The binder covers an exposed strand at the N-terminus of its target, a bacterial lipoyl-binding domain-containing protein, along with a neighboring patch of proline and valine.

Target sequence: MKMSIKMPRVGDTVDEVYLIMWKVAVGDVISVGSMIMEVETDKATVEVPSPVAGTVMELLYREGDEIKTGTAIVICESN

Starting minibinder, 72 residues: DNVVVYLYFPDYDTYVELEFDDNDVGVLGFLRRIRRSHPRLRRVIRRVMRRIRRLRRRRRRRRRRRRRRRRR

A model of the two together, with the target as the first chain:
Amino acid sequence: MKMSIKMPRVGDTVDEVYLIMWKVAVGDVISVGSMIMEVETDKATVEVPSPVAGTVMELLYREGDEIKTGTAIVICESN
Amino acid sequence: DNVVVYLYFPDYDTYVELEFDDNDVGVLGFLRRIRRSHPRLRRVIRRVMRRIRRLRRRRRRRRRRRRRRRRR
């Protein structure tokens, strides 16, 4: 099963964030609640947890990229 | 049949798009694991699992009909 994790809304008025760093790499096995990335808004730095468990197959942004809420950020596979 | 499902995870304020073949043997087991980890999604997950089971039943019926027609 392929899973596409979408960028959560990290603030009520925040539609875009900047990727500071990935906390996972391709091939990593992640659990529910694993921190997958750290992002920056104009107000705060926020860590983003995974809602699902799986194996990381693809990271869709590079560090320094601007990320829109609702876009795919990580592709995982189950099992 | 390729199935696409969008799930909203309220405790994470995150959407996840699930893409799978309805024949994937691990799908129901994984969905049960999500239901266990995310109690607020129990109803939604139950609905998705019913949809998968319906698709599998329809696939079996189509295959049996095609085999009958070819045998005749």

The binder's second strand pairs with the backbone of target K2, S4 and K6, while its side chains meet target M1, M3, I5 and P51. All structures and binding effects here are computed, and none has been tested by experiment. Each design is made from the incumbent, the best design so far.

## Design 1: Y6→I, E17→D

Binder Y6, on the first strand, grazes target K6. Binder E17, on the second, pairs with the backbone of target S4 and forms a salt bridge with K6.

log: mut=Y6→I, E17→D vs ref=incumbent -> predicted equivalent.

I6 has no steady target contact, while D17 keeps both interactions, suggesting that a shorter acid suffices. Neither substitution is kept.

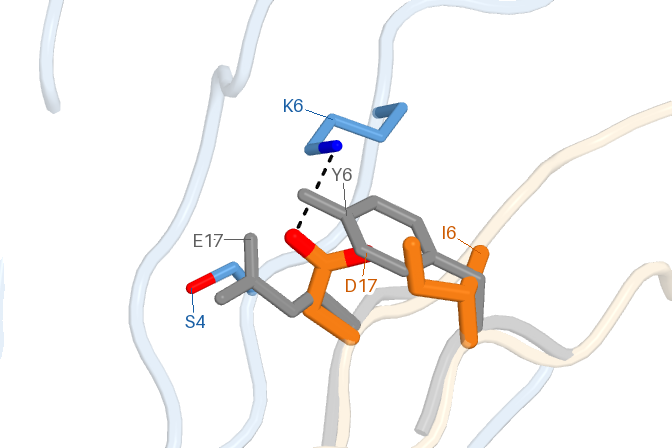
E17→D and Y6→I near target S4 and K6, with old side chains gray, new ones orange and target residues blue. Dashes in these pictures mark polar contacts in a single prediction; the text follows the consensus of the predictions, so the two can differ.

## Design 2: F9→Y, E19→Q

First-strand F9 rests against target P51 and V52, and binder E19 pairs with the backbone of target K2. The binder carrying both substitutions is predicted to underperform the incumbent.

Those contacts persist. Elsewhere, binder L18 loses target M1 and binder H38 loses its packing against target P51, although binder V16 gains P51 and V52. The added hydroxyl may suit this nonpolar patch poorly, but its effect is not isolated.

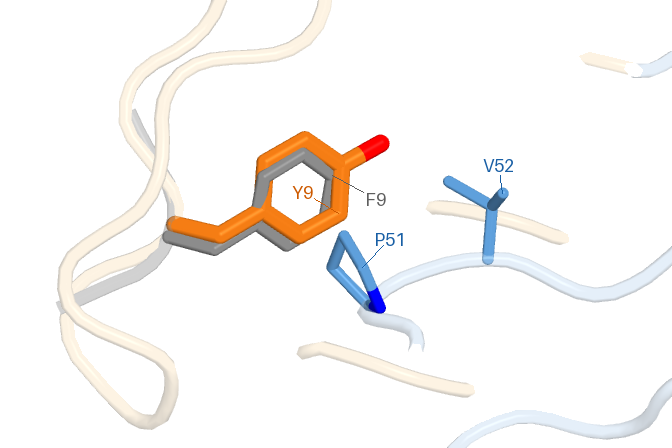
F9→Y beside target P51 and V52.

## Design 3: T14→D, E19→M

On the binder's second strand, T14 touches target P51 and E19 hydrogen-bonds to target K2. Adding these substitutions is expected to make binding far weaker.

The model cannot place this binder reliably, so its contacts are unknown. A charge beside the proline ring is a plausible cost.

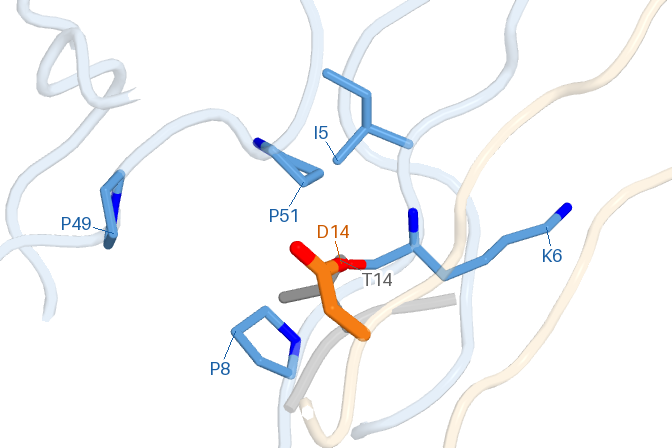
T14→D overlaid on the incumbent's pose, with target I5, K6, P8, P49 and P51.

## Design 4: T14→E, V27→W

Binder T14 meets target P51, while V27, in the binder's first helix, meets target M1.

log: mut=T14→E, V27→W vs ref=incumbent -> predicted far worse.

No dependable complex emerges. An acid at position 14 may again be costly to bury, or tryptophan may crowd the methionine.

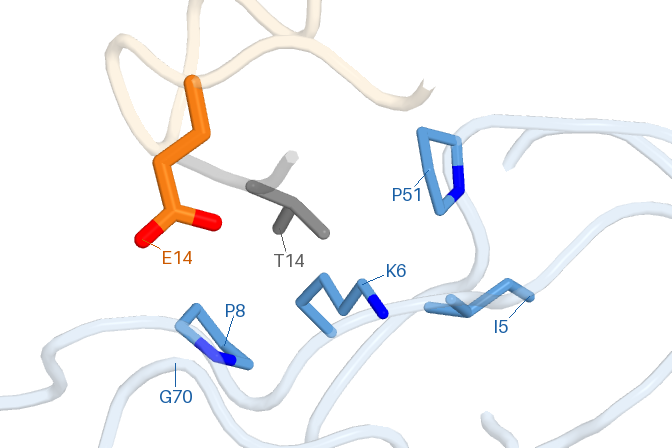
T14→E overlaid on the incumbent's pose, with target I5, K6, P8, P51 and G70.

## Design 5: Y12→F, Y15→F

Binder loop residue Y12 lies across target V32, G33, P49, S50 and P51. Binder Y15 leans on target K6 and pairs with its backbone. With both phenylalanines, the binder matches the incumbent in predicted binding.

All these contacts survive, so the hydroxyls appear dispensable. The incumbent stays.

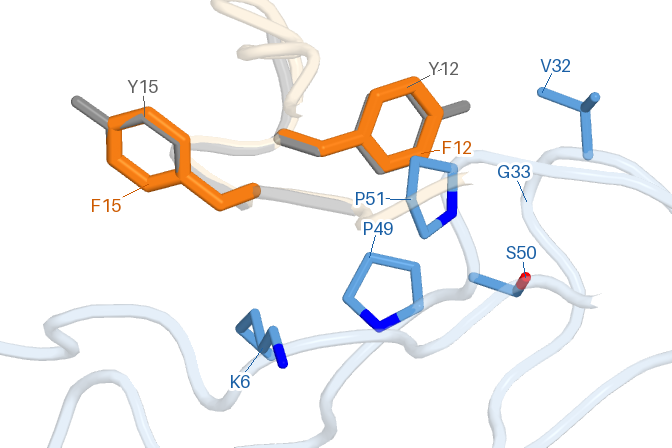
Y12→F and Y15→F with target K6, V32, G33, P49, S50 and P51.

## Design 6: F9→N, R33→N

Binder F9 covers target P51 and V52, and first-helix R33 only brushes target N79. Introducing the asparagines is predicted to weaken binding greatly.

The binder's placement becomes uncertain. Trading a hydrophobic ring for a small amide seems the likelier cause, though asparagine could also unsettle the helix.

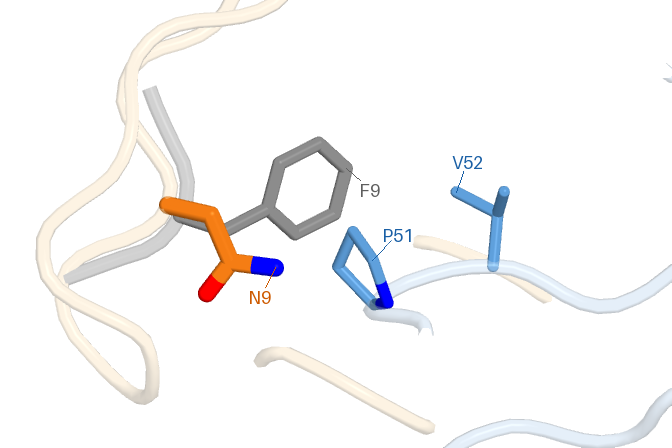
F9→N overlaid on the incumbent's pose, with target P51 and V52.

## Design 7: E17→Q, L18→P

Binder E17 engages target S4 and K6, and its neighbor L18 sits against target M1 and M3.

log: mut=E17→Q, L18→P vs ref=incumbent -> predicted far worse.

The modeled complex is too uncertain to interpret. Proline lacks a backbone NH and probably distorts the pairing strand, while glutamine gives up the charge needed for a salt bridge.

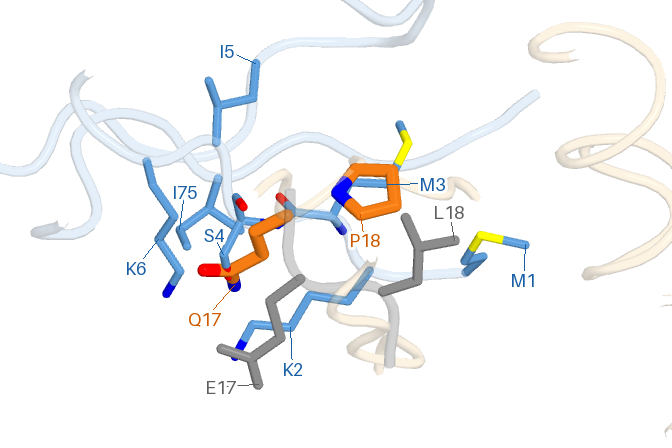
E17→Q and L18→P overlaid on the incumbent's pose, with target M1 through K6 and I75.

## Design 8: T14→Y, E17→Y

Binder T14 contacts target P51, and binder E17 offsets the charge of target K6. The binder carrying both tyrosines is predicted to fall far short of the incumbent.

It finds no convincing position on the target. A large ring may not fit at position 14, and losing the acid could also contribute.

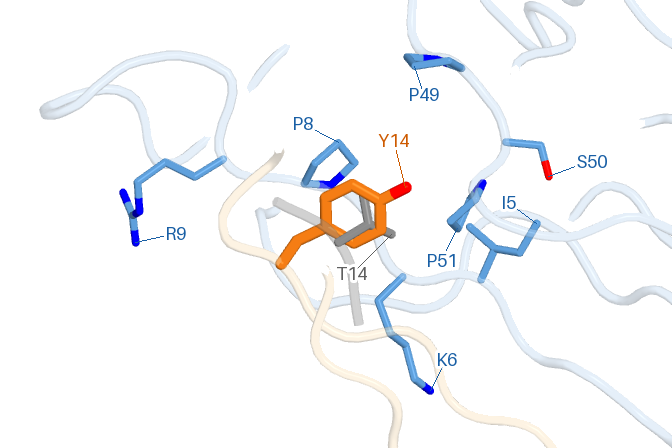
T14→Y overlaid on the incumbent's pose, with target I5, K6, P8, R9, P49, S50 and P51.

## Design 9: V16→A, E17→R

Midway along the binder's pairing strand, V16 presses on target I5 and E17 bridges to target K6. These substitutions are expected to make binding much weaker.

A16 only skims target S4 and I5. R17 keeps the backbone bond to S4 but loses the salt bridge. Binder T14 gains contact with target P8 and a hydrogen bond to the K6 backbone, apparently too little to offset poorer packing and a positive charge near lysine.

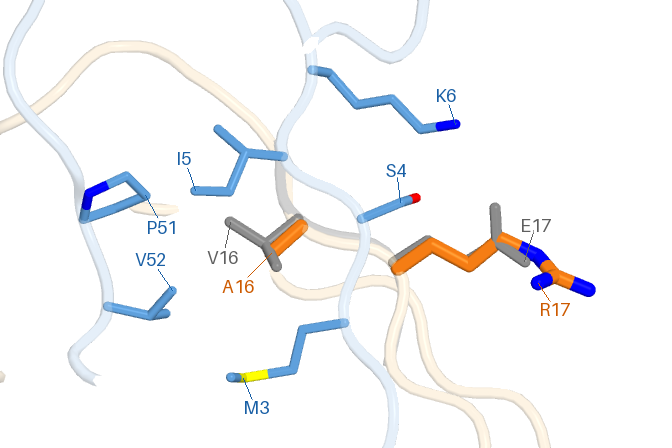
V16→A and E17→R with target M3, S4, I5, K6, P51 and V52.

## Design 10: Y12→W, D13→A

Binder Y12 spans target V32, G33 and P49 through P51. D13, at the start of the binder's second strand, has marginal contact with target P8 and R9.

log: mut=Y12→W, D13→A vs ref=incumbent -> predicted worse.

W12 loses target G33 and exchanges packing against S50 for a hydrogen bond to its backbone, while A13 stays peripheral. The larger ring may fit less well than tyrosine or phenylalanine, though alanine could share responsibility.

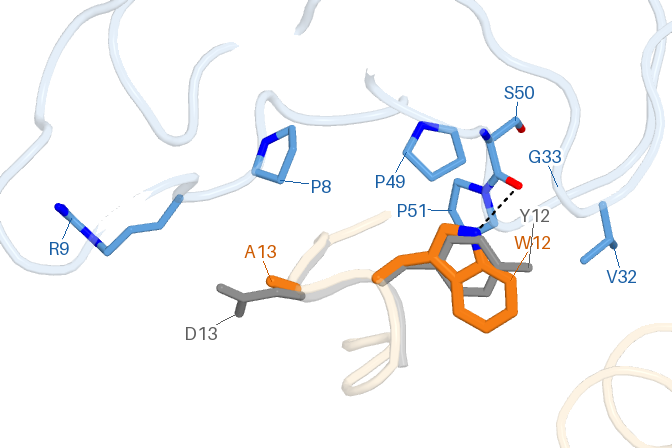
Y12→W and D13→A with target P8, R9, V32, G33, P49, S50 and P51.

## Design 11: L18→P, F20→Y

Binder L18 and F20 both touch target M1, and L18 also reaches M3. With these substitutions, the binder trails the incumbent by a wide margin in predicted binding.

No trustworthy arrangement results. Both designs containing L18→P fare similarly, which points to strand disruption, although neither tests proline alone.

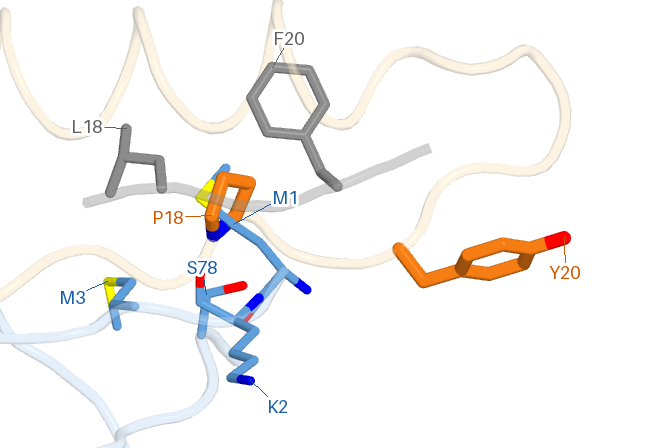
L18→P and F20→Y overlaid on the incumbent's pose, with target M1, K2, M3 and S78.

## Design 12: Y6→L, D13→G

Binder Y6 makes only glancing contact with target K6, as does binder D13 with target P8 and R9. Adding this pair is predicted to make binding tighter, and the design becomes the incumbent.

Both new residues remain peripheral, but other contacts shift. Binder T14 leaves target P51 for P8 and hydrogen-bonds to the K6 backbone. Binder V16 picks up target P51, and binder Y12 releases target V32. Glycine's flexibility may let the strand settle differently, though leucine's contribution cannot be separated.

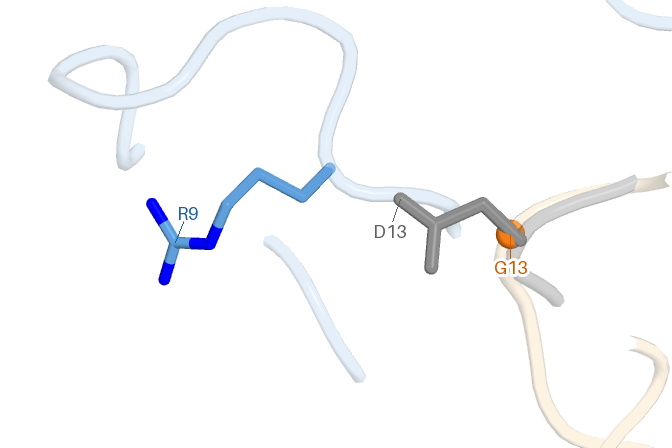
D13→G beside target R9.

## Design 13: V4→I, R63→H

Neither V4, on the binder's first strand, nor R63, in its second helix, touches the target consistently.

log: mut=V4→I, R63→H vs ref=incumbent -> predicted equivalent.

The replacements also stay off the interface, which probably explains the result. Neither is kept.

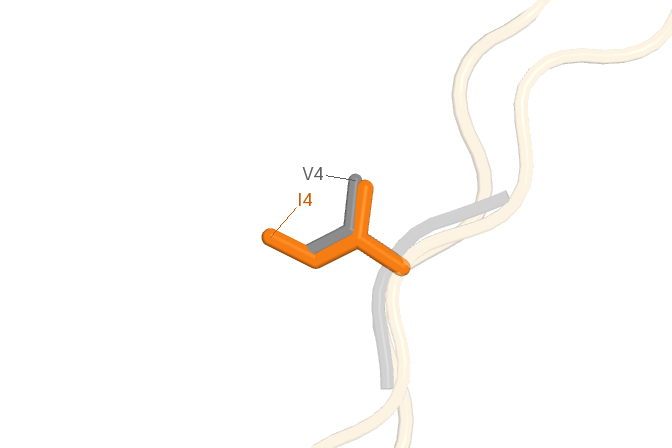
V4→I, with no target residue close enough to draw.

## Design 14: Y12→K, E17→N

Binder Y12 now covers target G33, P49, S50 and P51, while binder E17 still engages target S4 and K6. The binder carrying these substitutions is predicted to bind far less well than the incumbent.

Its position is unresolved. Losing the aromatic ring, the salt bridge or both could be responsible.

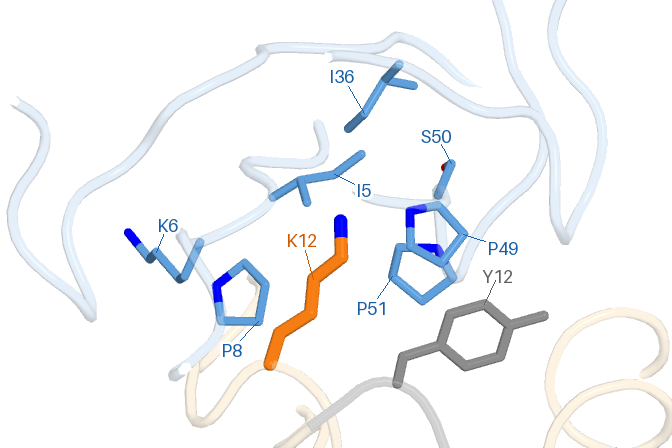
Y12→K overlaid on the incumbent's pose, with target I5, K6, P8, I36, P49, S50 and P51.

## Design 15: D22→P, G26→S

Binder D22, in a loop, and G26, in the first helix, have no lasting target contact. Adding these substitutions is expected to tighten binding, and both pass into the new incumbent.

Neither new residue engages the target steadily, but binder L31 now meets target M1. A stiffer loop and helix might help position it, though the contacts alone do not establish a cause.

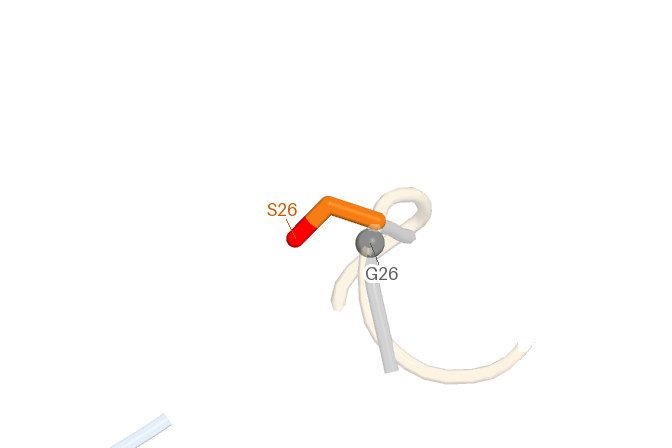
G26→S, with no target residue near enough to show.

## Design 16: E19→D, R63→H

Binder E19 pairs with the backbone of target K2, and binder R63 lies off the interface.

log: mut=E19→D, R63→H vs ref=incumbent -> predicted equivalent.

D19 keeps the bond, presumably because it uses only backbone atoms, and H63 makes no stable contact. The incumbent stays.

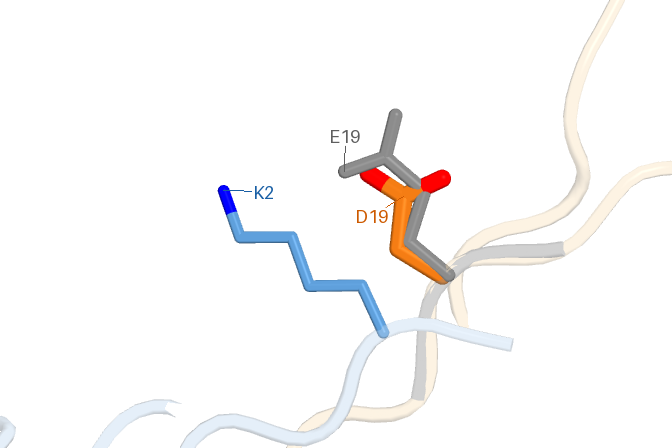
E19→D beside target K2.

## What the target wants

The best design overall carries Y6→L, D13→G, D22→P and G26→S. It is predicted to bind better than the start, with a confidently modeled interface.

Final sequence: DNVVVLLYFPDYGTYVELEFDPNDVSVLGFLRRIRRSHPRLRRVIRRVMRRIRRLRRRRRRRRRRRRRRRRR

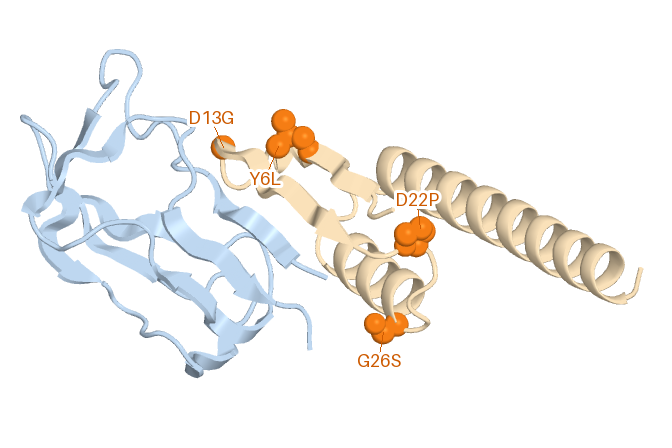
The final complex, with the target pale blue, the binder pale orange and side chains that differ from the start as orange spheres.

The predictions favor an intact binder strand whose positions 15, 17 and 19 pair with target K6, S4 and K2. Position 17 suits glutamate or aspartate, facing target K6, and threonine at 14 adds a hydrogen bond to that lysine's backbone.

They also favor hydrophobic side chains around this strand. Binder V16 meets target M3, I5, P51 and V52, while binder L18, F20, F30 and L31 surround target M1. Binder F9, H38 and a tyrosine or phenylalanine at 12 gather around target P51, with H38 also bonding to its backbone. The predicted gains come from substitutions at or beyond the interface rim that leave these residues in place.

Because substitutions come in pairs, individual liabilities remain inferences. The predictions argue against proline at binder position 18, acidic or bulky residues at 14, greater polarity at 9, lysine or tryptophan at 12, a smaller side chain at 16 and loss of the acid at 17.